# Mutations in a nanobody directed at a tick SP-RING-type protein

The target is an SP-RING-type domain-containing protein from *Amblyomma americanum*.

Target sequence: MFLPTCASCGVQVSLDCPLAQRTINIPCRGVRCGHAQCFDVYSYLGCHEATLEPSWCCPVCREKVFVQDIRVDVFTLNILIRAGARFNAVELRADGSCEFPTSGDDRNVSGGKDSSAKAEAAP

Starting nanobody, numbered sequentially like the target: QVQLQESGGGLVQAGGSLRLSCAASGSISSFNFLDWDRQAPGKQRELVATIIRYGGIKYADSVKGRFTISRDNAKNTVYLQMNSLKPEDTAVYYCNALRYDRGGSLIDYWGQGTQVTVSS

Predicted structure:
Amino acid sequence: MFLPTCASCGVQVSLDCPLAQRTINIPCRGVRCGHAQCFDVYSYLGCHEATLEPSWCCPVCREKVFVQDIRVDVFTLNILIRAGARFNAVELRADGSCEFPTSGDDRNVSGGKDSSAKAEAAP
Amino acid sequence: QVQLQESGGGLVQAGGSLRLSCAASGSISSFNFLDWDRQAPGKQRELVATIIRYGGIKYADSVKGRFTISRDNAKNTVYLQMNSLKPEDTAVYYCNALRYDRGGSLIDYWGQGTQVTVSS
Repeated sequence: MFLPTCASCGVQVSLDCPLAQRTINIPCRGVRCGHAQCFDVYSYLGCHEATLEPSWCCPVCREKVFVQDIRVDVFTLNILIRAGARFNAVELRADGSCEFPTSGDDRNVSGGKDSSAKAEAAP
Repeated sequence: QVQLQESGGGLVQAGGSLRLSCAASGSISSFNFLDWDRQAPGKQRELVATIIRYGGIKYADSVKGRFTISRDNAKNTVYLQMNSLKPEDTAVYYCNALRYDRGGSLIDYWGQGTQVTVSS
């Protein structure tokens, strides 16, 4: 099932925070995160500071991301500015370019394609 | 509220195979993580395999190359194909699904577990 070269050569990311489930305001990842998907800095900090036993685990990969490990992702911030309120997802290509879904074709959370198959194509 | 029910466990000889299924009472497409965990007697529960919504599939080193996690969103079911089973794989296997609620709390749903016993 794995392609020798990823056919999309990219990865689809959500512009909604996986933790807050709304548009990312300030996108970030941890220094040890090996994924393009970002989460929202303030949602992450607020969630973990409000919890009696905070995990400080990345909402994508579950690696530890303490405050000093947080890195703001300016590339994704620029994508968010370009997207405005019109898109909740983007495809990132290996050459650094990005592509929004066609107009009126934003990703609904209806469960689309099997993500395990798409994950097999990701680096 | 989602309920998870595992099936497919049993007794098998070393070198054999089993396929575990985890049927969910609702949609599994919104979960941030779909996990198989296991717990052997006297041991801590360990993550065996996970499907990460935007981060791909990961396996514990002890099962890599032998186990395969997959899912069928239309059937709201997660699978664990276990090949080349070893006595060390003997454990109760749990299906676990996790997602964040609107307040940012990570909510997990667990099945009751299914016993896998691998005889030498």

Every structure and binding outcome described here is a computed prediction, not a measurement.

## 1. I51F

The binder's I51, in CDR2, has no persistent contact with the target. Replacing it with phenylalanine is predicted to stabilize the complex, and this mutant becomes the best design so far. F51 makes no lasting contact either, but the nanobody sits differently. The larger side chain may act indirectly, by adjusting CDR2; direct contacts do not explain the gain.

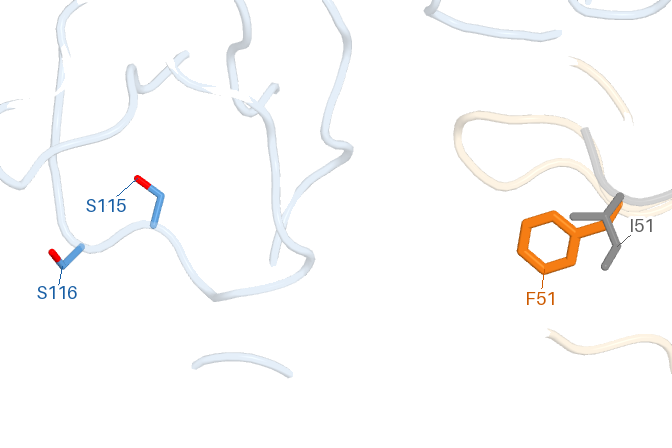
I51F near target S115 and S116, with the old side chain gray, the new one orange and target residues blue. Dashes in these pictures mark polar contacts in a single prediction; the discussion ignores those that don't recur across predictions.

## 2. G55Y+G104S

G55 in CDR2 makes no regular contact, and G104 in CDR3 only grazes target L19 and C47. Predicted binding is stronger, and both mutations are carried forward. Y55 lies against target G34, H35 and C61, while S104 touches L19 and hydrogen-bonds to its backbone. Either new side chain could help by covering more target surface.

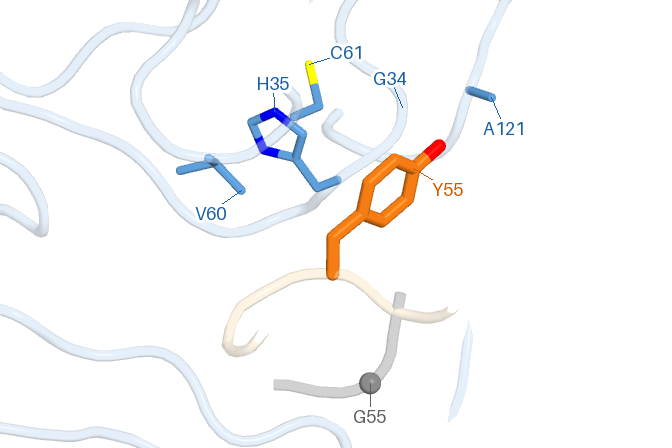
G55Y with target G34, H35, V60, C61 and A121, the old binder laid onto the new pose.

## 3. Y100Q+R102K

In CDR3, Y100 rests against target L19 and P59 and hydrogen-bonds through its backbone to Q21, which R102 just brushes. The pair is predicted to destabilize the complex severely and is not kept. The mutant cannot be placed reliably on the target. Losing a ring from a nonpolar surface is a plausible cause, though the two effects cannot be separated.

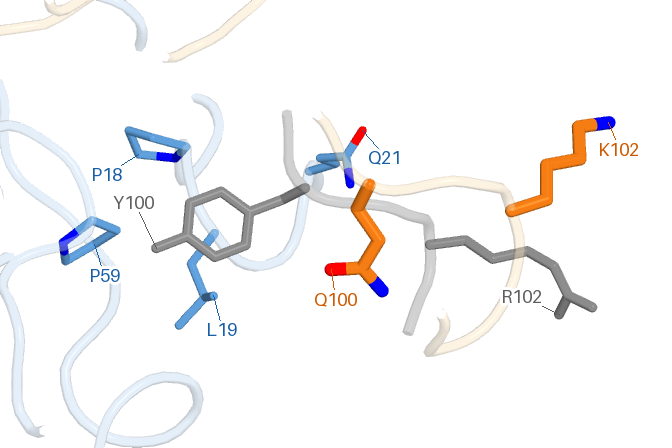
Y100Q+R102K laid onto the earlier design's pose, with target P18, L19, Q21 and P59.

## 4. Y100P

Here Y100 alone changes, with its contacts to target L19, P59 and Q21 at stake. Predicted binding is far weaker, so tyrosine stays. No dependable binding mode emerges. Proline constrains the loop and lacks a backbone NH, but the loss of the tyrosine side chain may be reason enough.

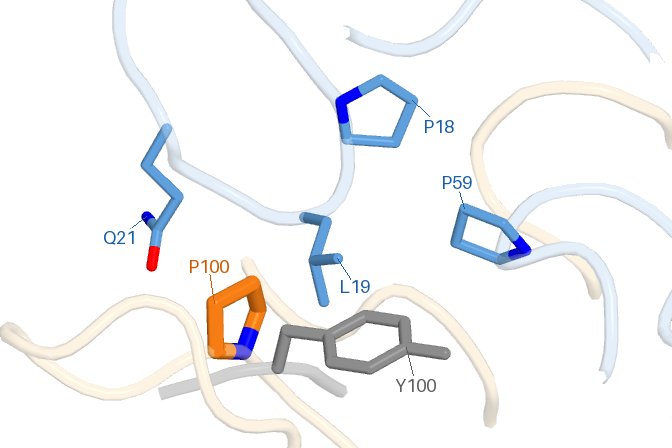
Y100P with target P18, L19, Q21 and P59.

## 5. T50R+Y54V

In CDR2, T50 hydrogen-bonds to target R62, and Y54 covers target S14, P18 and Q37. This combination is predicted to destabilize the complex greatly and is discarded. Its position on the target is uncertain. An arginine at 50 could repel R62, and valine has much less reach than tyrosine; either might be responsible.

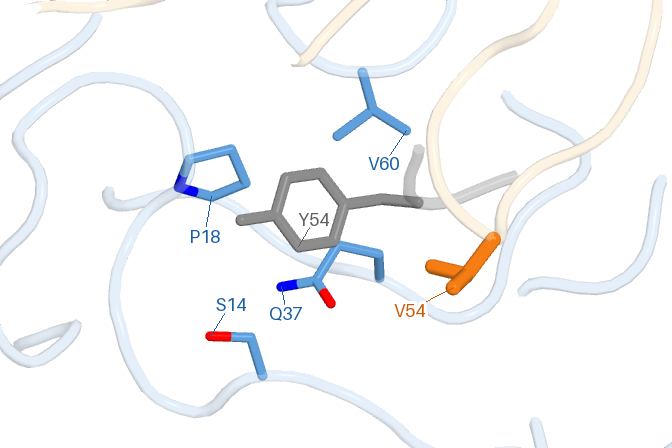
Y54V laid onto the earlier design's pose, with target S14, P18, Q37 and V60.

## 6. D35H+Y55I

The binder's D35, in CDR1, forms a salt bridge with target R62, while Y55 meets target G34, H35 and C61. The mutant shows much weaker predicted binding and is dropped. No credible arrangement of the complex is found. Histidine cannot supply aspartate's negative charge, a likely cost, although the exchange of a flat ring for branched isoleucine may contribute.

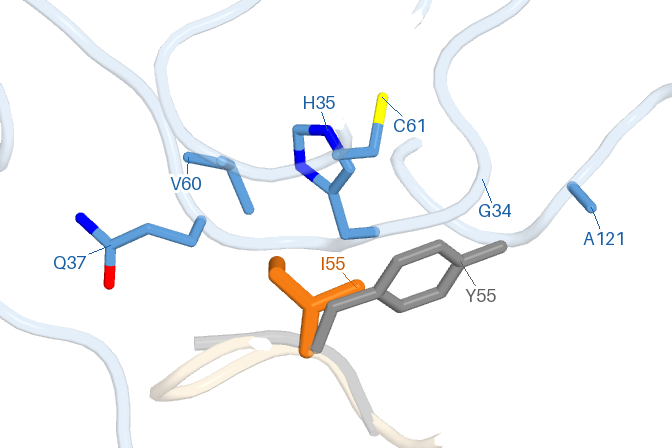
Y55I laid onto the earlier design's pose, with target G34, H35, Q37, V60, C61 and A121.

## 7. Y100F

This mutation removes only the hydroxyl from Y100, whose side chain lies on target L19 and P59. It is predicted to destabilize the complex sharply and is rejected. The nanobody has no well-defined placement, so an aromatic ring alone appears insufficient. The contacts do not explain why, since the hydrogen bond to target Q21 uses the backbone.

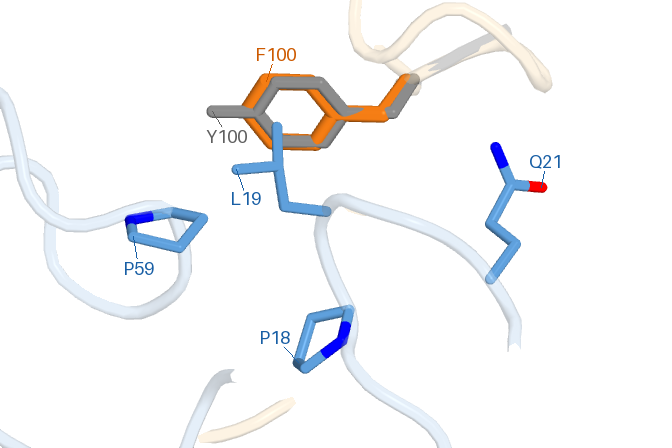
Y100F laid onto the earlier design's pose, with target P18, L19, Q21 and P59.

## 8. S104G

S104, which touches target L19 and hydrogen-bonds to its backbone, reverts to glycine. Predicted binding is essentially unchanged, and serine is retained. G104 only skims target L19 and C47, the nanobody moves, and its D101 loses a backbone hydrogen bond to target Q21. These bonds seem dispensable, which suggests that Y55 supplied most of the gain in mutant 2.

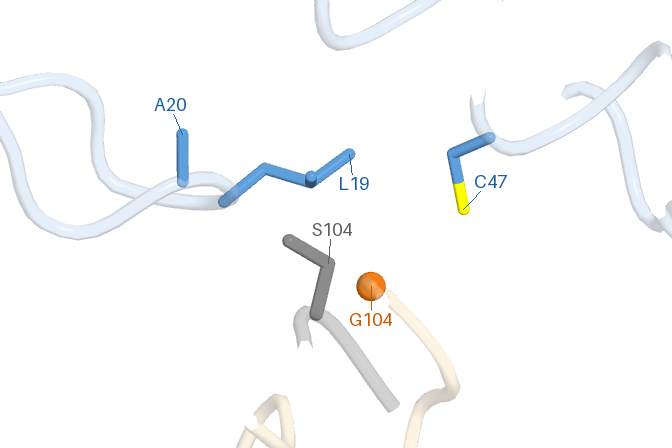
S104G with target L19, A20 and C47.

## 9. Y54L+Y55L

Y54 contacts target S14, P18 and Q37, and Y55 contacts target G34, H35 and C61. With leucine at both positions, predicted binding is weaker, and the tyrosines stay. In the repositioned complex, L54 keeps P18 and Q37 but loses S14, while L55 trades G34 for V60. Leucine preserves nonpolar contact, but at one or both positions it probably fits less well than a broad ring.

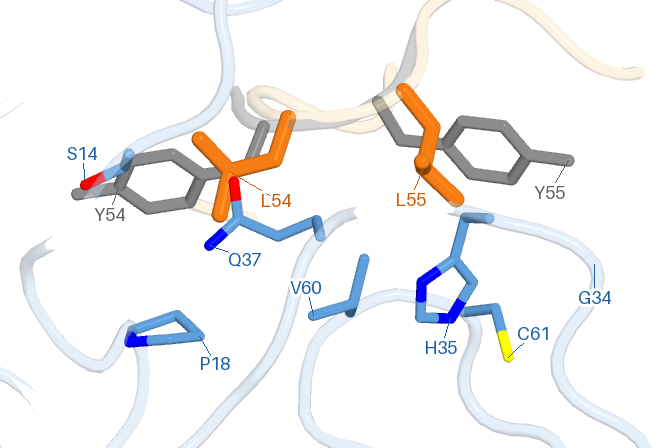
Y54L+Y55L with target S14, P18, G34, H35, Q37, V60 and C61.

## 10. F33D

F33, in CDR1, leans against target V60 and R62. Aspartate here is predicted to destabilize the complex drastically and is not adopted. The mutant finds no trustworthy position. Although a carboxylate could in principle pair with R62, the site seems to need a nonpolar face against valine and the arginine's hydrocarbon stem.

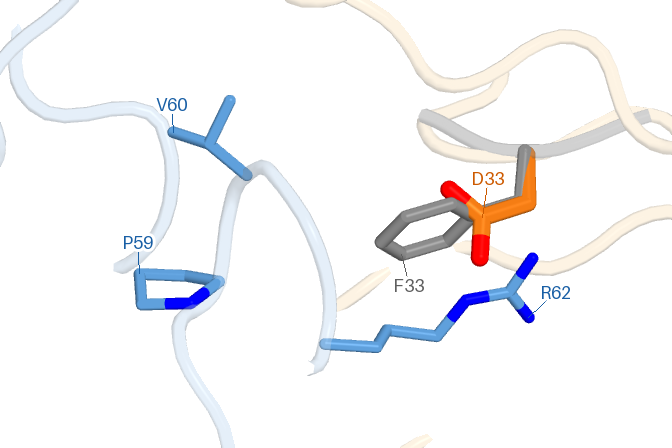
F33D laid onto the earlier design's pose, with target P59, V60 and R62.

## 11. I52M

I52, in CDR2, makes only glancing contact with target V60. Methionine gives stronger predicted binding, and this mutant becomes the best design so far. M52 reaches target C61 and the nanobody resettles: Y54 gains target V60, and S104 gains target C47 while giving up its hydrogen bond to L19. The longer, unbranched side chain probably allows a closer fit against this loop.

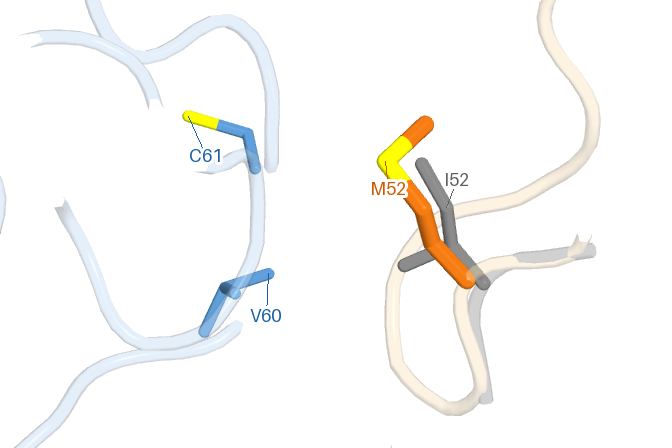
I52M with target V60 and C61, the old binder laid onto the new pose.

## 12. Y100I

Y100 still sits against target L19 and P59, its backbone bonded to Q21. With isoleucine, predicted binding falls steeply, and the mutation is set aside. The complex has no reliable geometry. As with phenylalanine, hydrophobicity is not enough, suggesting that the site depends on tyrosine's particular shape and chemistry.

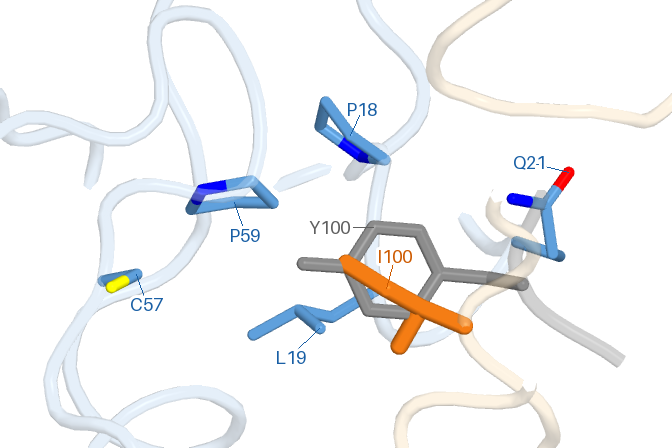
Y100I with target P18, L19, Q21, C57 and P59.

## 13. F33Y+Y55G

F33 now contacts target P59, V60 and R62, and Y55 lies along target G34, H35 and C61. Together the mutations are predicted to destabilize the complex, and neither is kept.

Y33 hydrogen-bonds to the backbone of target C58, P59 and V60 and still touches V60 and R62, whereas G55 scarcely reaches target H35 and V60. As the nanobody moves, S104 regains its bond to target L19 but loses C47, and Y54 loses V60. The added hydrogen bonds apparently fail to repay the lost packing, though this mutant alone cannot assign the cost.

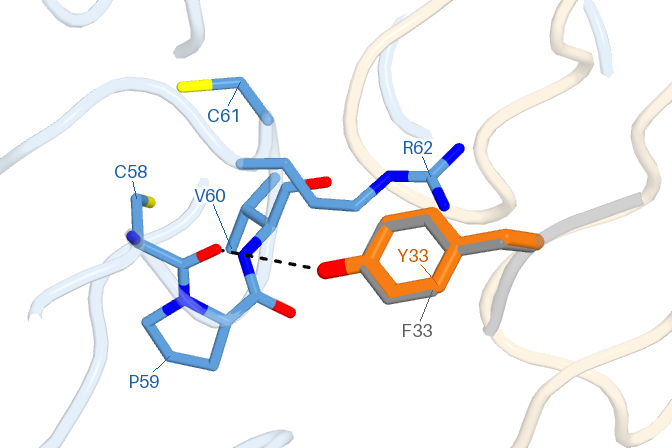
F33Y with target C58, P59, V60, C61 and R62, the old binder laid onto the new pose.

## 14. S30D+S104G

S30, in CDR1, has no sustained target contact, while S104 touches target L19 and C47. The predicted stability of the complex stays about the same, so both serines remain. D30 finds no partner, and G104 brushes L19 and C47 only lightly. The binding position changes, and D101 again loses its bond to target Q21. Both mutated positions appear peripheral.

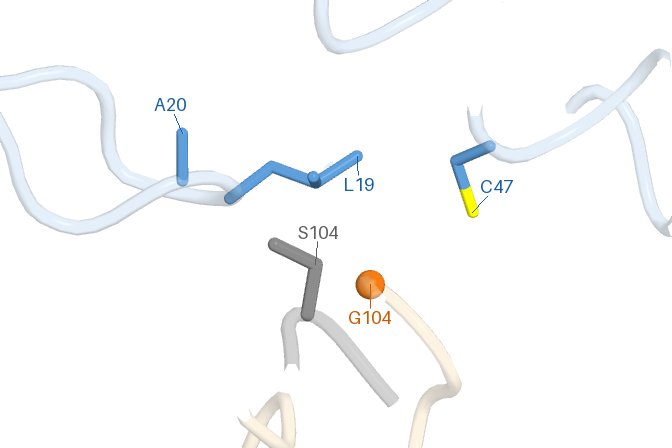
S104G with target L19, A20 and C47.

## 15. S30Y

S30, which does not engage the target, is exchanged for a large aromatic residue. Predicted binding is much as before, and the mutation is not taken up. The nanobody's placement alters, but Y30 forms no stable contact. Extra bulk presumably offers little where there is no surface to hold it.

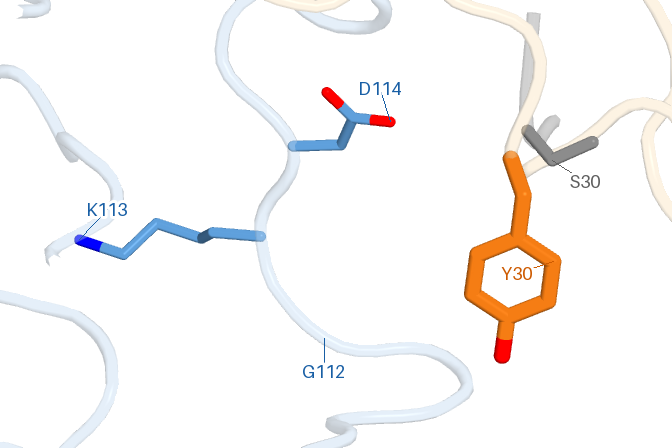
S30Y near target G112, K113 and D114.

## 16. Y55G

Y55, which covers target G34, H35 and C61, returns to glycine on its own. The effect on predicted binding is negligible, and tyrosine is retained. G55 merely skirts target H35 and V60, and in the adjusted complex S104 exchanges its contact with target C47 for the hydrogen bond to L19. Y55 may matter less now that M52 also reaches C61.

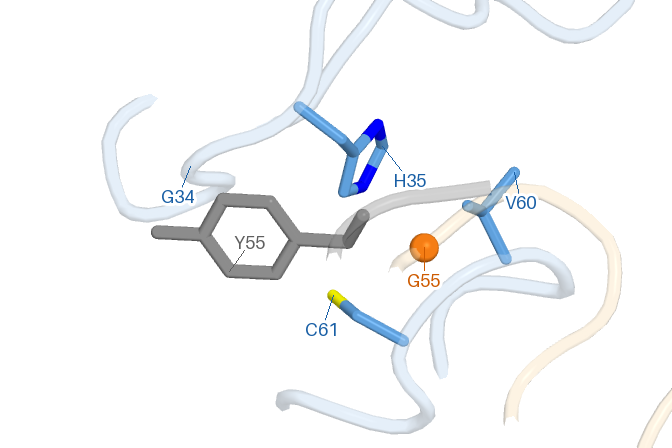
Y55G with target G34, H35, V60 and C61.

## 17. Y54G+Y100N

Y54 spans target S14, P18, Q37 and V60, and Y100 engages target L19, P59 and Q21. Replacing both is predicted to destabilize the complex profoundly, and the mutant is abandoned. No convincing placement remains. Both CDR2 and CDR3 lose aromatic surface, but the other Y100 mutants suggest that this position alone could account for the result.

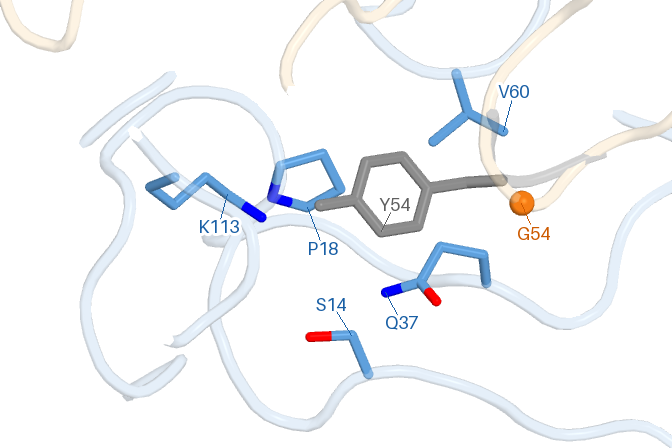
Y54G laid onto the earlier design's pose, with target S14, P18, Q37, V60 and K113.

## 18. F33Y

This mutation adds a hydroxyl to F33, the ring lying on target P59, V60 and R62. Predicted binding is weaker, and phenylalanine stays. Y33 hydrogen-bonds to the P59 backbone and keeps R62 but loses V60. The nanobody reorients, bringing M52 against target R62 and Y55 against V60. Accommodating the hydroxyl probably disturbs the ring's fit. Since Y55G alone is neutral, F33Y likely explains mutant 13 as well.

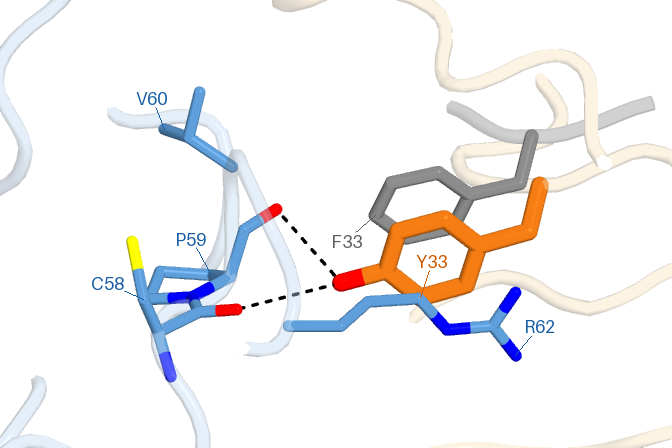
F33Y with target C58, P59, V60 and R62.

## What the predictions favor

The best design overall is mutant 11, which carries I51F+I52M+G55Y+G104S. Its interface is modelled with confidence, and its predicted binding is far stronger than that of the starting nanobody.

Final sequence: QVQLQESGGGLVQAGGSLRLSCAASGSISSFNFLDWDRQAPGKQRELVATFMRYYGIKYADSVKGRFTISRDNAKNTVYLQMNSLKPEDTAVYYCNALRYDRGSSLIDYWGQGTQVTVSS

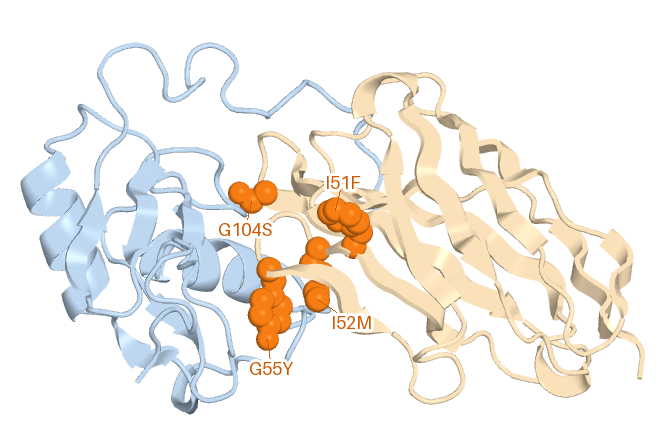
The final complex, with the target pale blue, the binder pale orange and side chains that differ from the start as orange spheres.

The modelled interface centres on two target loop segments, P18 to Q21 and P59 to R62. The predictions favor tyrosine at binder position 100, against L19 and P59, and phenylalanine at 33, against P59, V60 and R62. They also support keeping the negative charge of D35 opposite R62 and the broad ring of Y54 over S14, P18, Q37 and V60, although these two positions were changed only alongside others. The binder's N32 hydrogen-bonds to the backbone of target P18, but its importance is untested.

In CDR2, the predictions favor flexible methionine at 52, reaching target C61, and phenylalanine at 51, which seems to act indirectly. Y55 covers target G34, H35 and C61 but is dispensable once M52 is present. Position 104 accepts serine or glycine, and position 30 tolerates both charge and bulk.

The changes to avoid are replacing Y100, even with phenylalanine, putting a polar or charged group at 33, and probably shrinking Y54 or losing the D35 salt bridge. Overall, the predictions favor close-fitting aromatic and nonpolar side chains over additional hydrogen bonds to the target backbone.